User: The target is a Uma2 family endonuclease from bacteria.

Target sequence: MRAQVARRPFTTEEYHRMAEAGILSEDDRVELIEGEIVRMSPIGTRHSACVDRLNALFTSRLHRRAIVRVQNPIVLSRWTEPQPDLSILKPRADFYAERHPRPPDVLLVVEVAETSGDYDRGTKLALYAGARIPEVWIVDVPGHAIEVYRSPALRSYRERRRLAGAQRVAPGAFPRTAFRAADILG

Starting minibinder: MKKKTRKEIREMMKEYVEEKEKETGSKYKAKMDPKYVFVRDDDIIRMFTPKEFVKLFEELMRRLAQ

Predicted starting complex, target first:
Amino acid sequence: MRAQVARRPFTTEEYHRMAEAGILSEDDRVELIEGEIVRMSPIGTRHSACVDRLNALFTSRLHRRAIVRVQNPIVLSRWTEPQPDLSILKPRADFYAERHPRPPDVLLVVEVAETSGDYDRGTKLALYAGARIPEVWIVDVPGHAIEVYRSPALRSYRERRRLAGAQRVAPGAFPRTAFRAADILG
Amino acid sequence: MKKKTRKEIREMMKEYVEEKEKETGSKYKAKMDPKYVFVRDDDIIRMFTPKEFVKLFEELMRRLAQ
């Protein structure tokens, strides 16, 4: 039997020290959420395909206007460092080599939800809104649709849309660059 | 008493892991940087200053006393 030890929240600085010391590795597939290290859901083939399509679409259409970050961290606060499936960032000459992106750097976060939809819509969406991320897309793989959230409030977004099939969405930061839902979902 | 050296703390970490694995049946790891000692089983990472870890280790050894 193992005794329960009182947990305390970890800061992003402490989280980075854990990675550098080797107590966390890439194989752990974790993120820091409100001071707690949590494991991410396993990735299936349909999830991976959506991420790959999005990467290709964003990279070809946005070019030098944005940095496309794939499955790498952003720092929302001293206590929260998620690893979104994609984030679209303002350009920086160093490609964020000197520091992780923070909310003013982020134009769009995309989460691809195959088995994690409730978590993405509940906990993560609220964290993004509270951090003032301007726009979040949730790609609902089982539902064959894209949910678009804009205008962050305290724990939610004031605007939401759901798109499918031939319907198109443009990121708010790039209003002339529209993508078909079907081209993302496959 | 004198402050433990980093080498001494690494030796304590190894012994702590061995004893915790015997006690619980779970796999443990320990790592250290200049500021913290990290101890992990499959589910939980705990973080201590070196001073806190030495106290923890001494408490474990006392509990296991011969």
């Amino acid at each position: 039997m193992r005794a329960q030890v009182a947990r305390r929240p970890f800061t992003t600085e402490e989280y980075h020290r854990m990675a550098e010391a080797g107590i966390l590795s890439e194989d752990d597939r974790v993120e820091l959420i409100e001071g707690e290290i949590v494991r991410m859901s396993p990735i299936g083939t349909r999830h991976s395909a959506c991420v790959d399509r999005l990467n290709a679409l964003f990279t070809s259409r946005l070019h030098r206007r944005a940095i496309v970050r794939v499955q790498n961290p952003i720092v929302l606060s001293r206590w929260t460092e998620p690893q979104p499936d994609l984030s679209i960032l303002k350009p920086r000459a160093d490609f964020y080599a000197e520091r992780h992106p923070r909310p003013p750097d982020v134009l769009l976060v995309v989460e691809v939800a195959e088995t994690s939809g409730d978590y993405d819509r509940g906990t993560k969406l609220a964290l993004y809104a509270g951090a003032r991320i301007p726009e979040v897309w949730i790609v609902d793989v089982p539902g064959h649709a894209i949910e678009v959230y804009r205008s962050p409030a305290l724990r939610s977004y004031r605007e939401r849309r759901r798109l499918a099939g031939a319907q198109r969405v443009a990121p708010g930061a790039f209003p002339r660059t529209a993508f078909r839902a079907a081209d993302i979902l496959g | 008493m004198k402050k433990k050296t980093r080498k001494e703390i690494r030796e304590m970490m190894k012994e702590y892991v061995e004893e915790k694995e015997k006690e619980t049946g779970s796999k443990y790891k320990a790592k250290m940087d200049p500021k913290y000692v990290f101890v992990r089983d499959d589910d939980i990472i705990r973080m201590f200053t070196p001073k806190e870890f030495v106290k923890l280790f001494e408490e474990l050894m006392r509990r296991l006393a011969q």

All structures and effects on binding discussed here are computed rather than measured.

What does D33V+I44V do in the binder?

Reply: It gives a large predicted loss, so the starting design remains the template, the best design so far. Binder D33, on strand 1, forms a salt bridge with target R17, while I44, on strand 3, has no consistent partner. The candidate cannot be placed reliably on the target. Losing the charge pair is a plausible cause, though the substitutions are not tested separately.

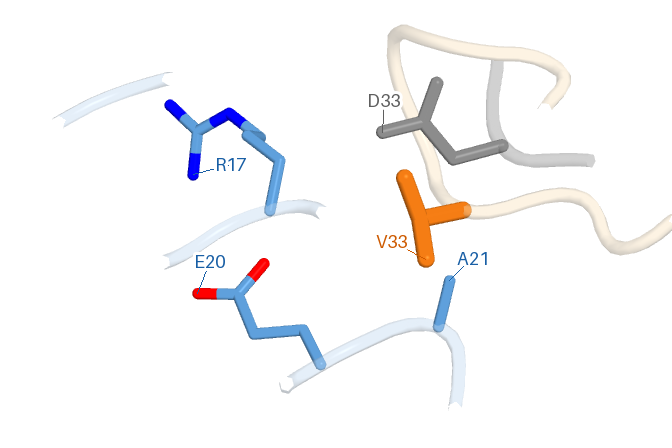
D33V near target R17, E20 and A21, with the old side chain gray, the new one orange and target residues blue. These views use one predicted model apiece and draw its polar contacts as dashes; some don't hold up in repeat predictions, and the text doesn't count them.

User: What about K29Y+K31V, on strand 1?

Reply: The modelled interface deteriorates sharply. In the template, K29 rests on target I23, and K31 lies along target A21, G22 and I23. The candidate has no dependable binding arrangement, perhaps because a rigid ring and a short branched side chain cannot follow this surface as flexible lysines do.

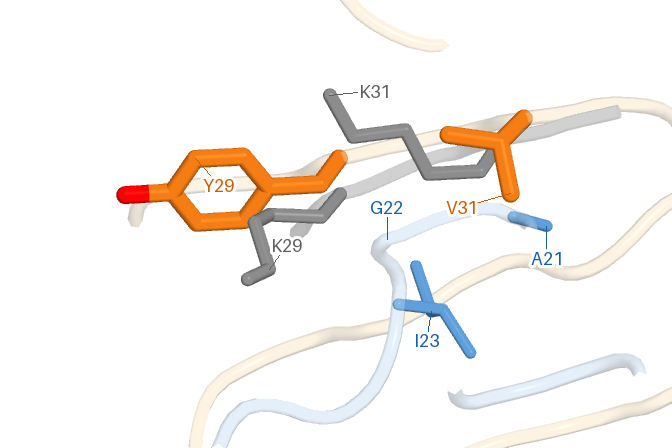
K29Y+K31V beside target A21, G22 and I23.

User: And Y36N+R46V?

Reply: This candidate underperforms badly in silico. Y36, on strand 2, lies against target helix residues E14 and R17, whereas R46 makes no lasting contact. Asparagine offers much less packing surface than tyrosine, which may be why the binder's placement becomes uncertain.

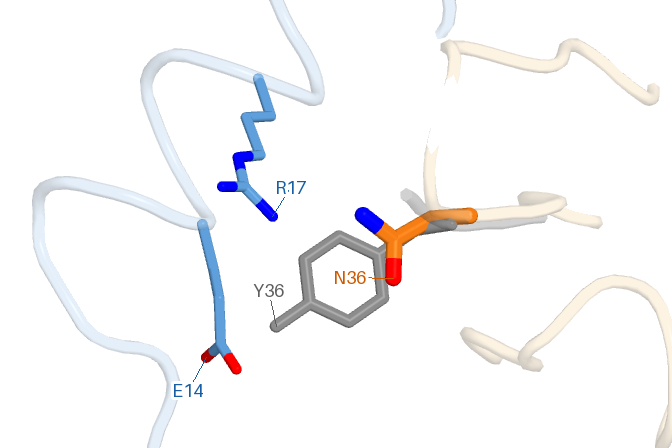
Y36N with target E14 and R17.

User: How does R40K+D41E fare, on strand 2?

Reply: It is computed to be about neutral, and the template stays. Binder R40 touches target I23, hydrogen-bonds to its backbone and pairs with target D28, but sits near the like charge of target R39. Lysine keeps the packing and salt bridge while shedding both the hydrogen bond and the close like charge, effects that may cancel. Neither acid at 41 engages the target steadily.

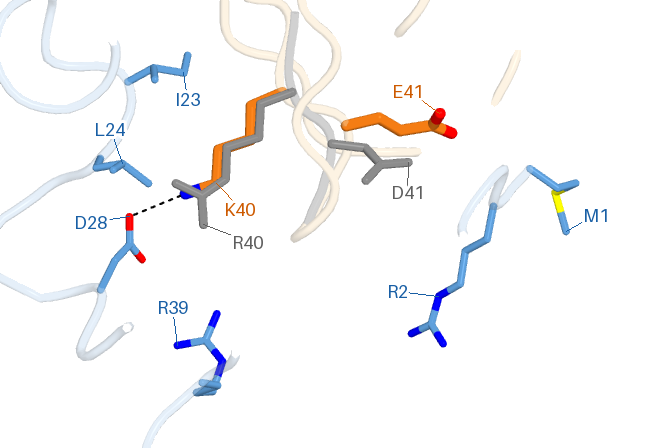
R40K+D41E among target M1, R2, I23, L24, D28 and R39.

User: What happens with R40S+D43W?

Reply: A large loss is predicted, with no clear docking position. The template's R40 and loop residue D43 form salt bridges with target D28 and R39, respectively. Neither serine nor tryptophan is charged, so lost charge complementarity is a likely explanation.

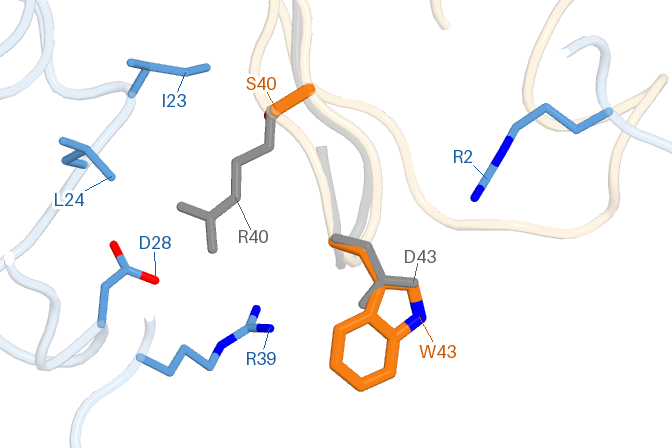
R40S+D43W laid onto the template's pose, with target R2, I23, L24, D28 and R39.

User: And R40Q+M47I?

Reply: The pair is computed to be strongly unfavorable, and its contacts cannot be read with confidence. Glutamine lacks the charge that pairs with target D28. On strand 3, branched isoleucine may fit poorly where flexible M47 meets target F10 and E14. Either substitution could be responsible.

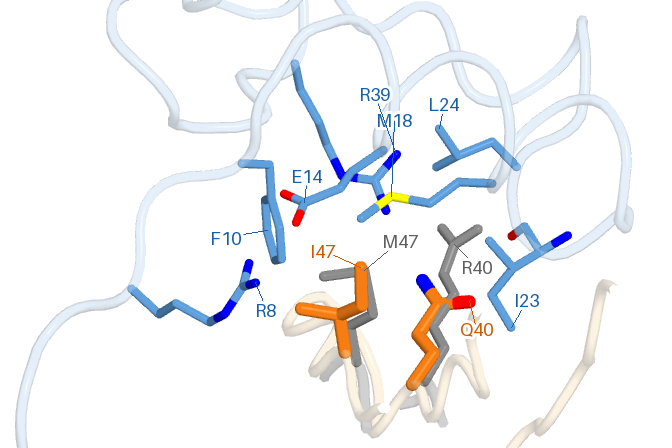
R40Q+M47I with target R8, F10, E14, M18, I23, L24 and R39.

User: What does F38V+D41N do?

Reply: It underperforms the template by a wide margin in silico. F38, on strand 2, covers target R17, M18, A21 and I23, while D41 has no regular partner. Valine is hydrophobic but probably too small to fill this largely nonpolar patch, and no convincing complex emerges.

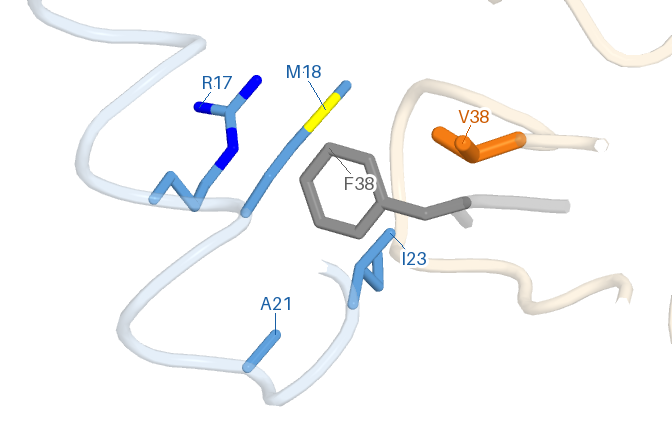
F38V facing target R17, M18, A21 and I23.

User: How about R46D+M47H, on strand 3?

Reply: The modelled interface deteriorates severely, leaving the binder's position unresolved. Histidine is more rigid and polar than methionine, and may not reproduce its fit against target F10 and E14. R46 has no stable target contact to lose, but reversing its charge could also matter.

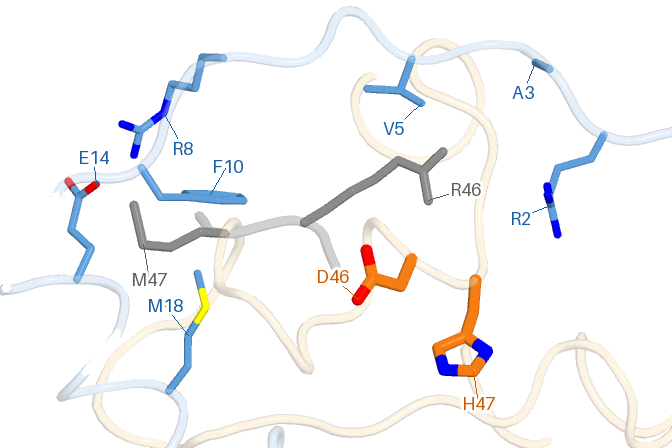
R46D+M47H laid onto the template's pose, with target R2, A3, V5, R8, F10, E14 and M18.

User: What about R40K+I44T?

Reply: The prediction is essentially unchanged, and neither substitution is kept. K40 again preserves the contact with target I23 and the salt bridge to target D28, suggesting that either long, positive side chain serves. Position 44 has no steady target contact as isoleucine or threonine.

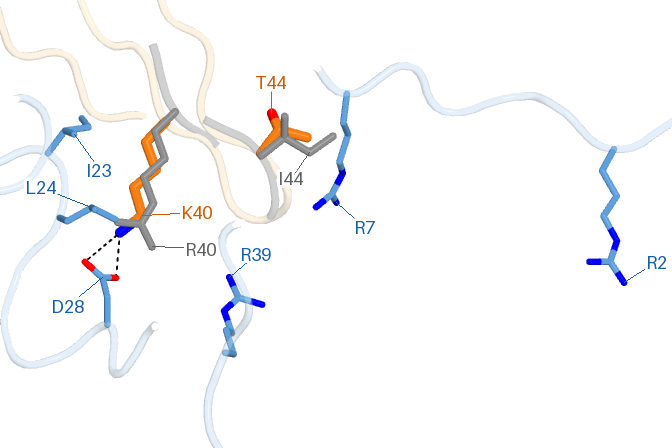
R40K+I44T near target R2, R7, I23, L24, D28 and R39.

User: And I45Y+R46Y?

Reply: This brings a predicted gain and becomes the template. I45 touches target M18, I23 and L24, whereas the larger Y45 keeps L24 and reaches target F10 and I37. Y46 meets target V5 and R7, where arginine had no steady partner. Nearby, binder M47 picks up target M18, and binder F48 picks up target V5. The rings appear to broaden the packing of strand 3, though neither can be credited alone.

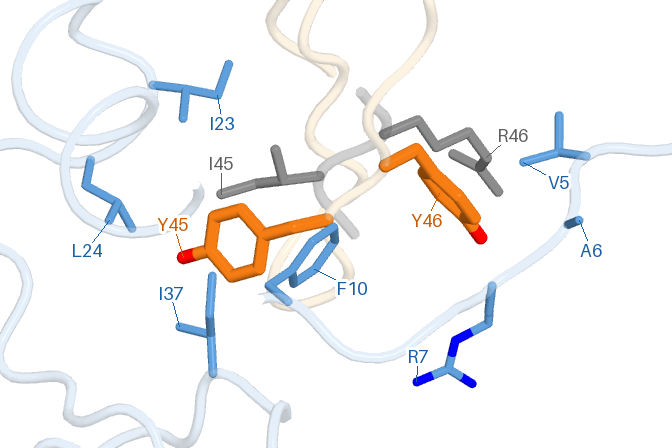
I45Y+R46Y with target V5, A6, R7, F10, I23, L24 and I37.

User: How does Y28F+E58F compare with that template?

Reply: It shows a large predicted loss. Neither Y28, on strand 1, nor E58, on helix 2, consistently touches the target, yet the candidate has no trustworthy placement. The contacts do not explain this result.

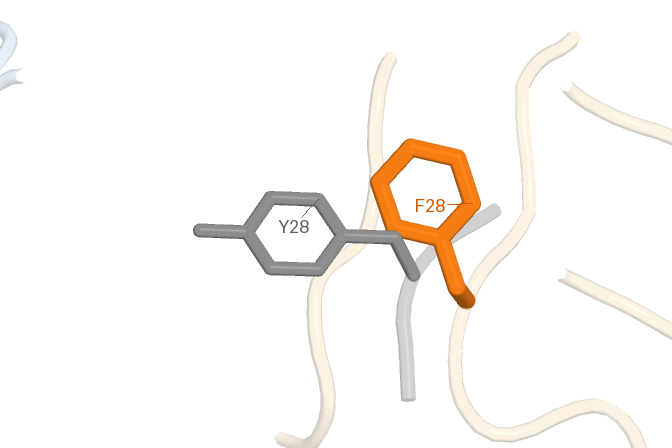
Y28F, with no target residue close enough to be drawn.

User: What does Y16F+D41E do?

Reply: It outperforms the template in silico, and both substitutions are carried forward. F16, on helix 1, and E41, on strand 2, now lie against target M1, where their predecessors had no persistent contact. Binder Y28 and V39 also meet M1, and binder I44 gains target R2. Removing a hydroxyl and lengthening the acid may make a better seat for the target's N-terminal methionine. D41E gave no predicted gain alongside R40K, but that was on a different template, so the credit remains shared.

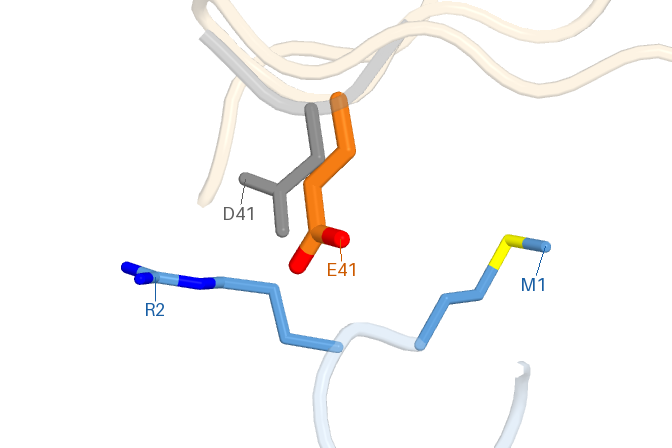
D41E beside target M1 and R2.

User: What about I44T+Y45V?

Reply: This is computed to be unfavorable. T44 touches target Q4 in place of R2 and R7, and V45 reaches only target M18, where tyrosine spans F10, I23, L24 and I37. The template's hydrogen bond from Y46 to the target R2 backbone also goes, as do binder F48's contacts with target M1 and V5. The smaller side chains seem to loosen packing along strand 3.

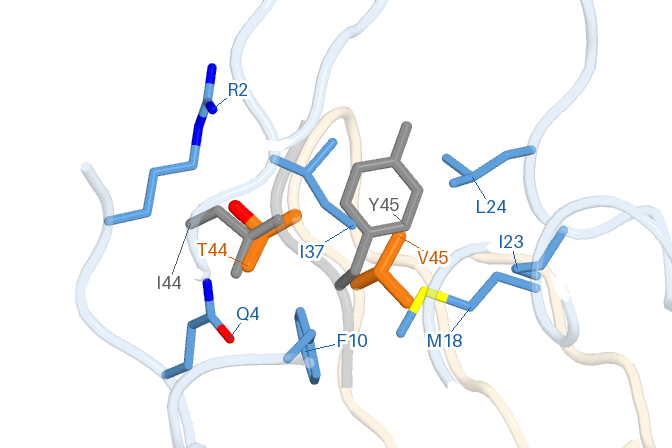
I44T+Y45V with target R2, Q4, F10, M18, I23, L24 and I37.

User: And R40V+I44K?

Reply: The modelled interface deteriorates greatly. V40 still touches target I23 but loses the backbone hydrogen bond and the salt bridge to target D28. K44 gives up target R2 and R7, plausibly through charge repulsion. Although binder Y46 gains target R7, binder F16, Y28 and V39 all lose target M1.

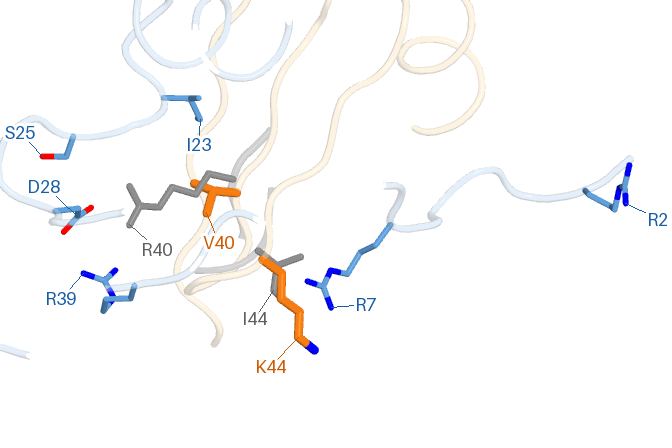
R40V+I44K near target R2, R7, I23, S25, D28 and R39.

User: How does V17A+I44N fare?

Reply: It underperforms in silico. Binder position 17, on helix 1, has no steady target contact either way. N44 only grazes target R7, where isoleucine rests on both R2 and R7, perhaps because a polar amide suits their aliphatic stems less well. Binder V39 also loses target M1, Y45 loses target I23, and Y46 loses its hydrogen bond to target R2. An indirect effect of V17A remains possible.

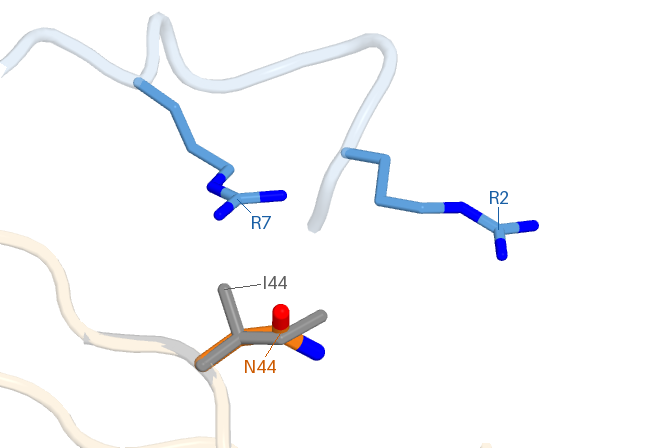
I44N beside target R2 and R7.

User: What happens with K29N+K31D?

Reply: The predicted loss is large, with no well-defined bound arrangement. K29 only brushes target I23 and S25 in this template, but K31 still lies along target A21, G22 and I23. As with K29Y+K31V, a shorter side chain at 31 may fail to cover that stretch, though neither candidate isolates it.

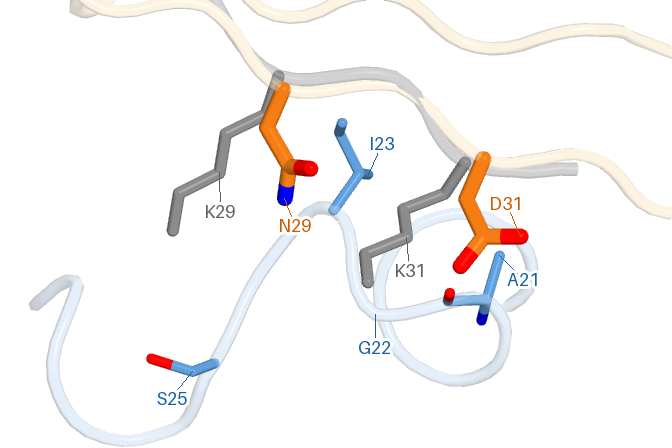
K29N+K31D with target A21, G22, I23 and S25.

User: Which design is best overall?

Reply: The template carrying Y16F+D41E+I45Y+R46Y, which far outperforms the starting design in silico and has a confidently predicted interface.

Final sequence: MKKKTRKEIREMMKEFVEEKEKETGSKYKAKMDPKYVFVREDDIYYMFTPKEFVKLFEELMRRLAQ

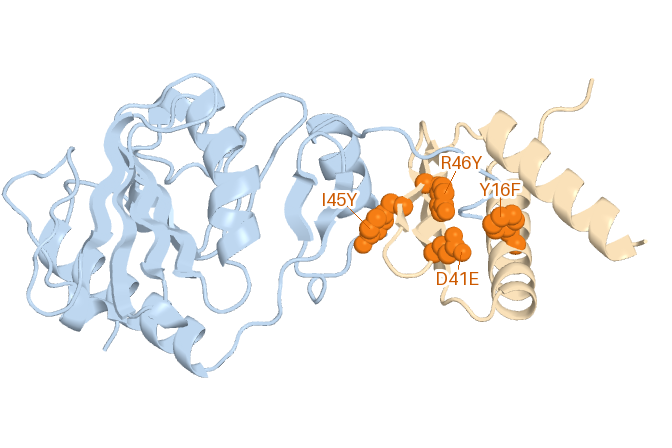
The whole final complex, with the target pale blue, the binder pale orange and side chains that differ from the start as orange spheres.

User: What does this target want from a binder?

Reply: The predictions favor broad nonpolar packing flanked by matched charges, although paired substitutions make each position's role an inference. At the center, they favor aromatic F38 on target R17, M18, A21 and I23, aromatic Y45 on target F10, I23, L24 and I37, and flexible M47 on target F10, E14 and M18. The binder's long K31 and aromatic Y36 extend that surface.

Around it, they favor acids at binder 33 and 43, facing target R17 and R39, and a long positive side chain at 40, facing target D28. They also favor engaging the target's N-terminal segment, with binder F16, Y28, V39 and E41 around target M1, nonpolar I44 against target R2 and R7, and aromatic Y46 and F48 on target M1 and V5.

The substitutions to avoid, judging by the predicted losses, are those that shrink binder 31, 36, 38 or 45, remove the charge at 33, 40 or 43, or put a branched or polar residue at 47. Once position 44 meets the target's arginines, polar or positive side chains there look unfavorable too.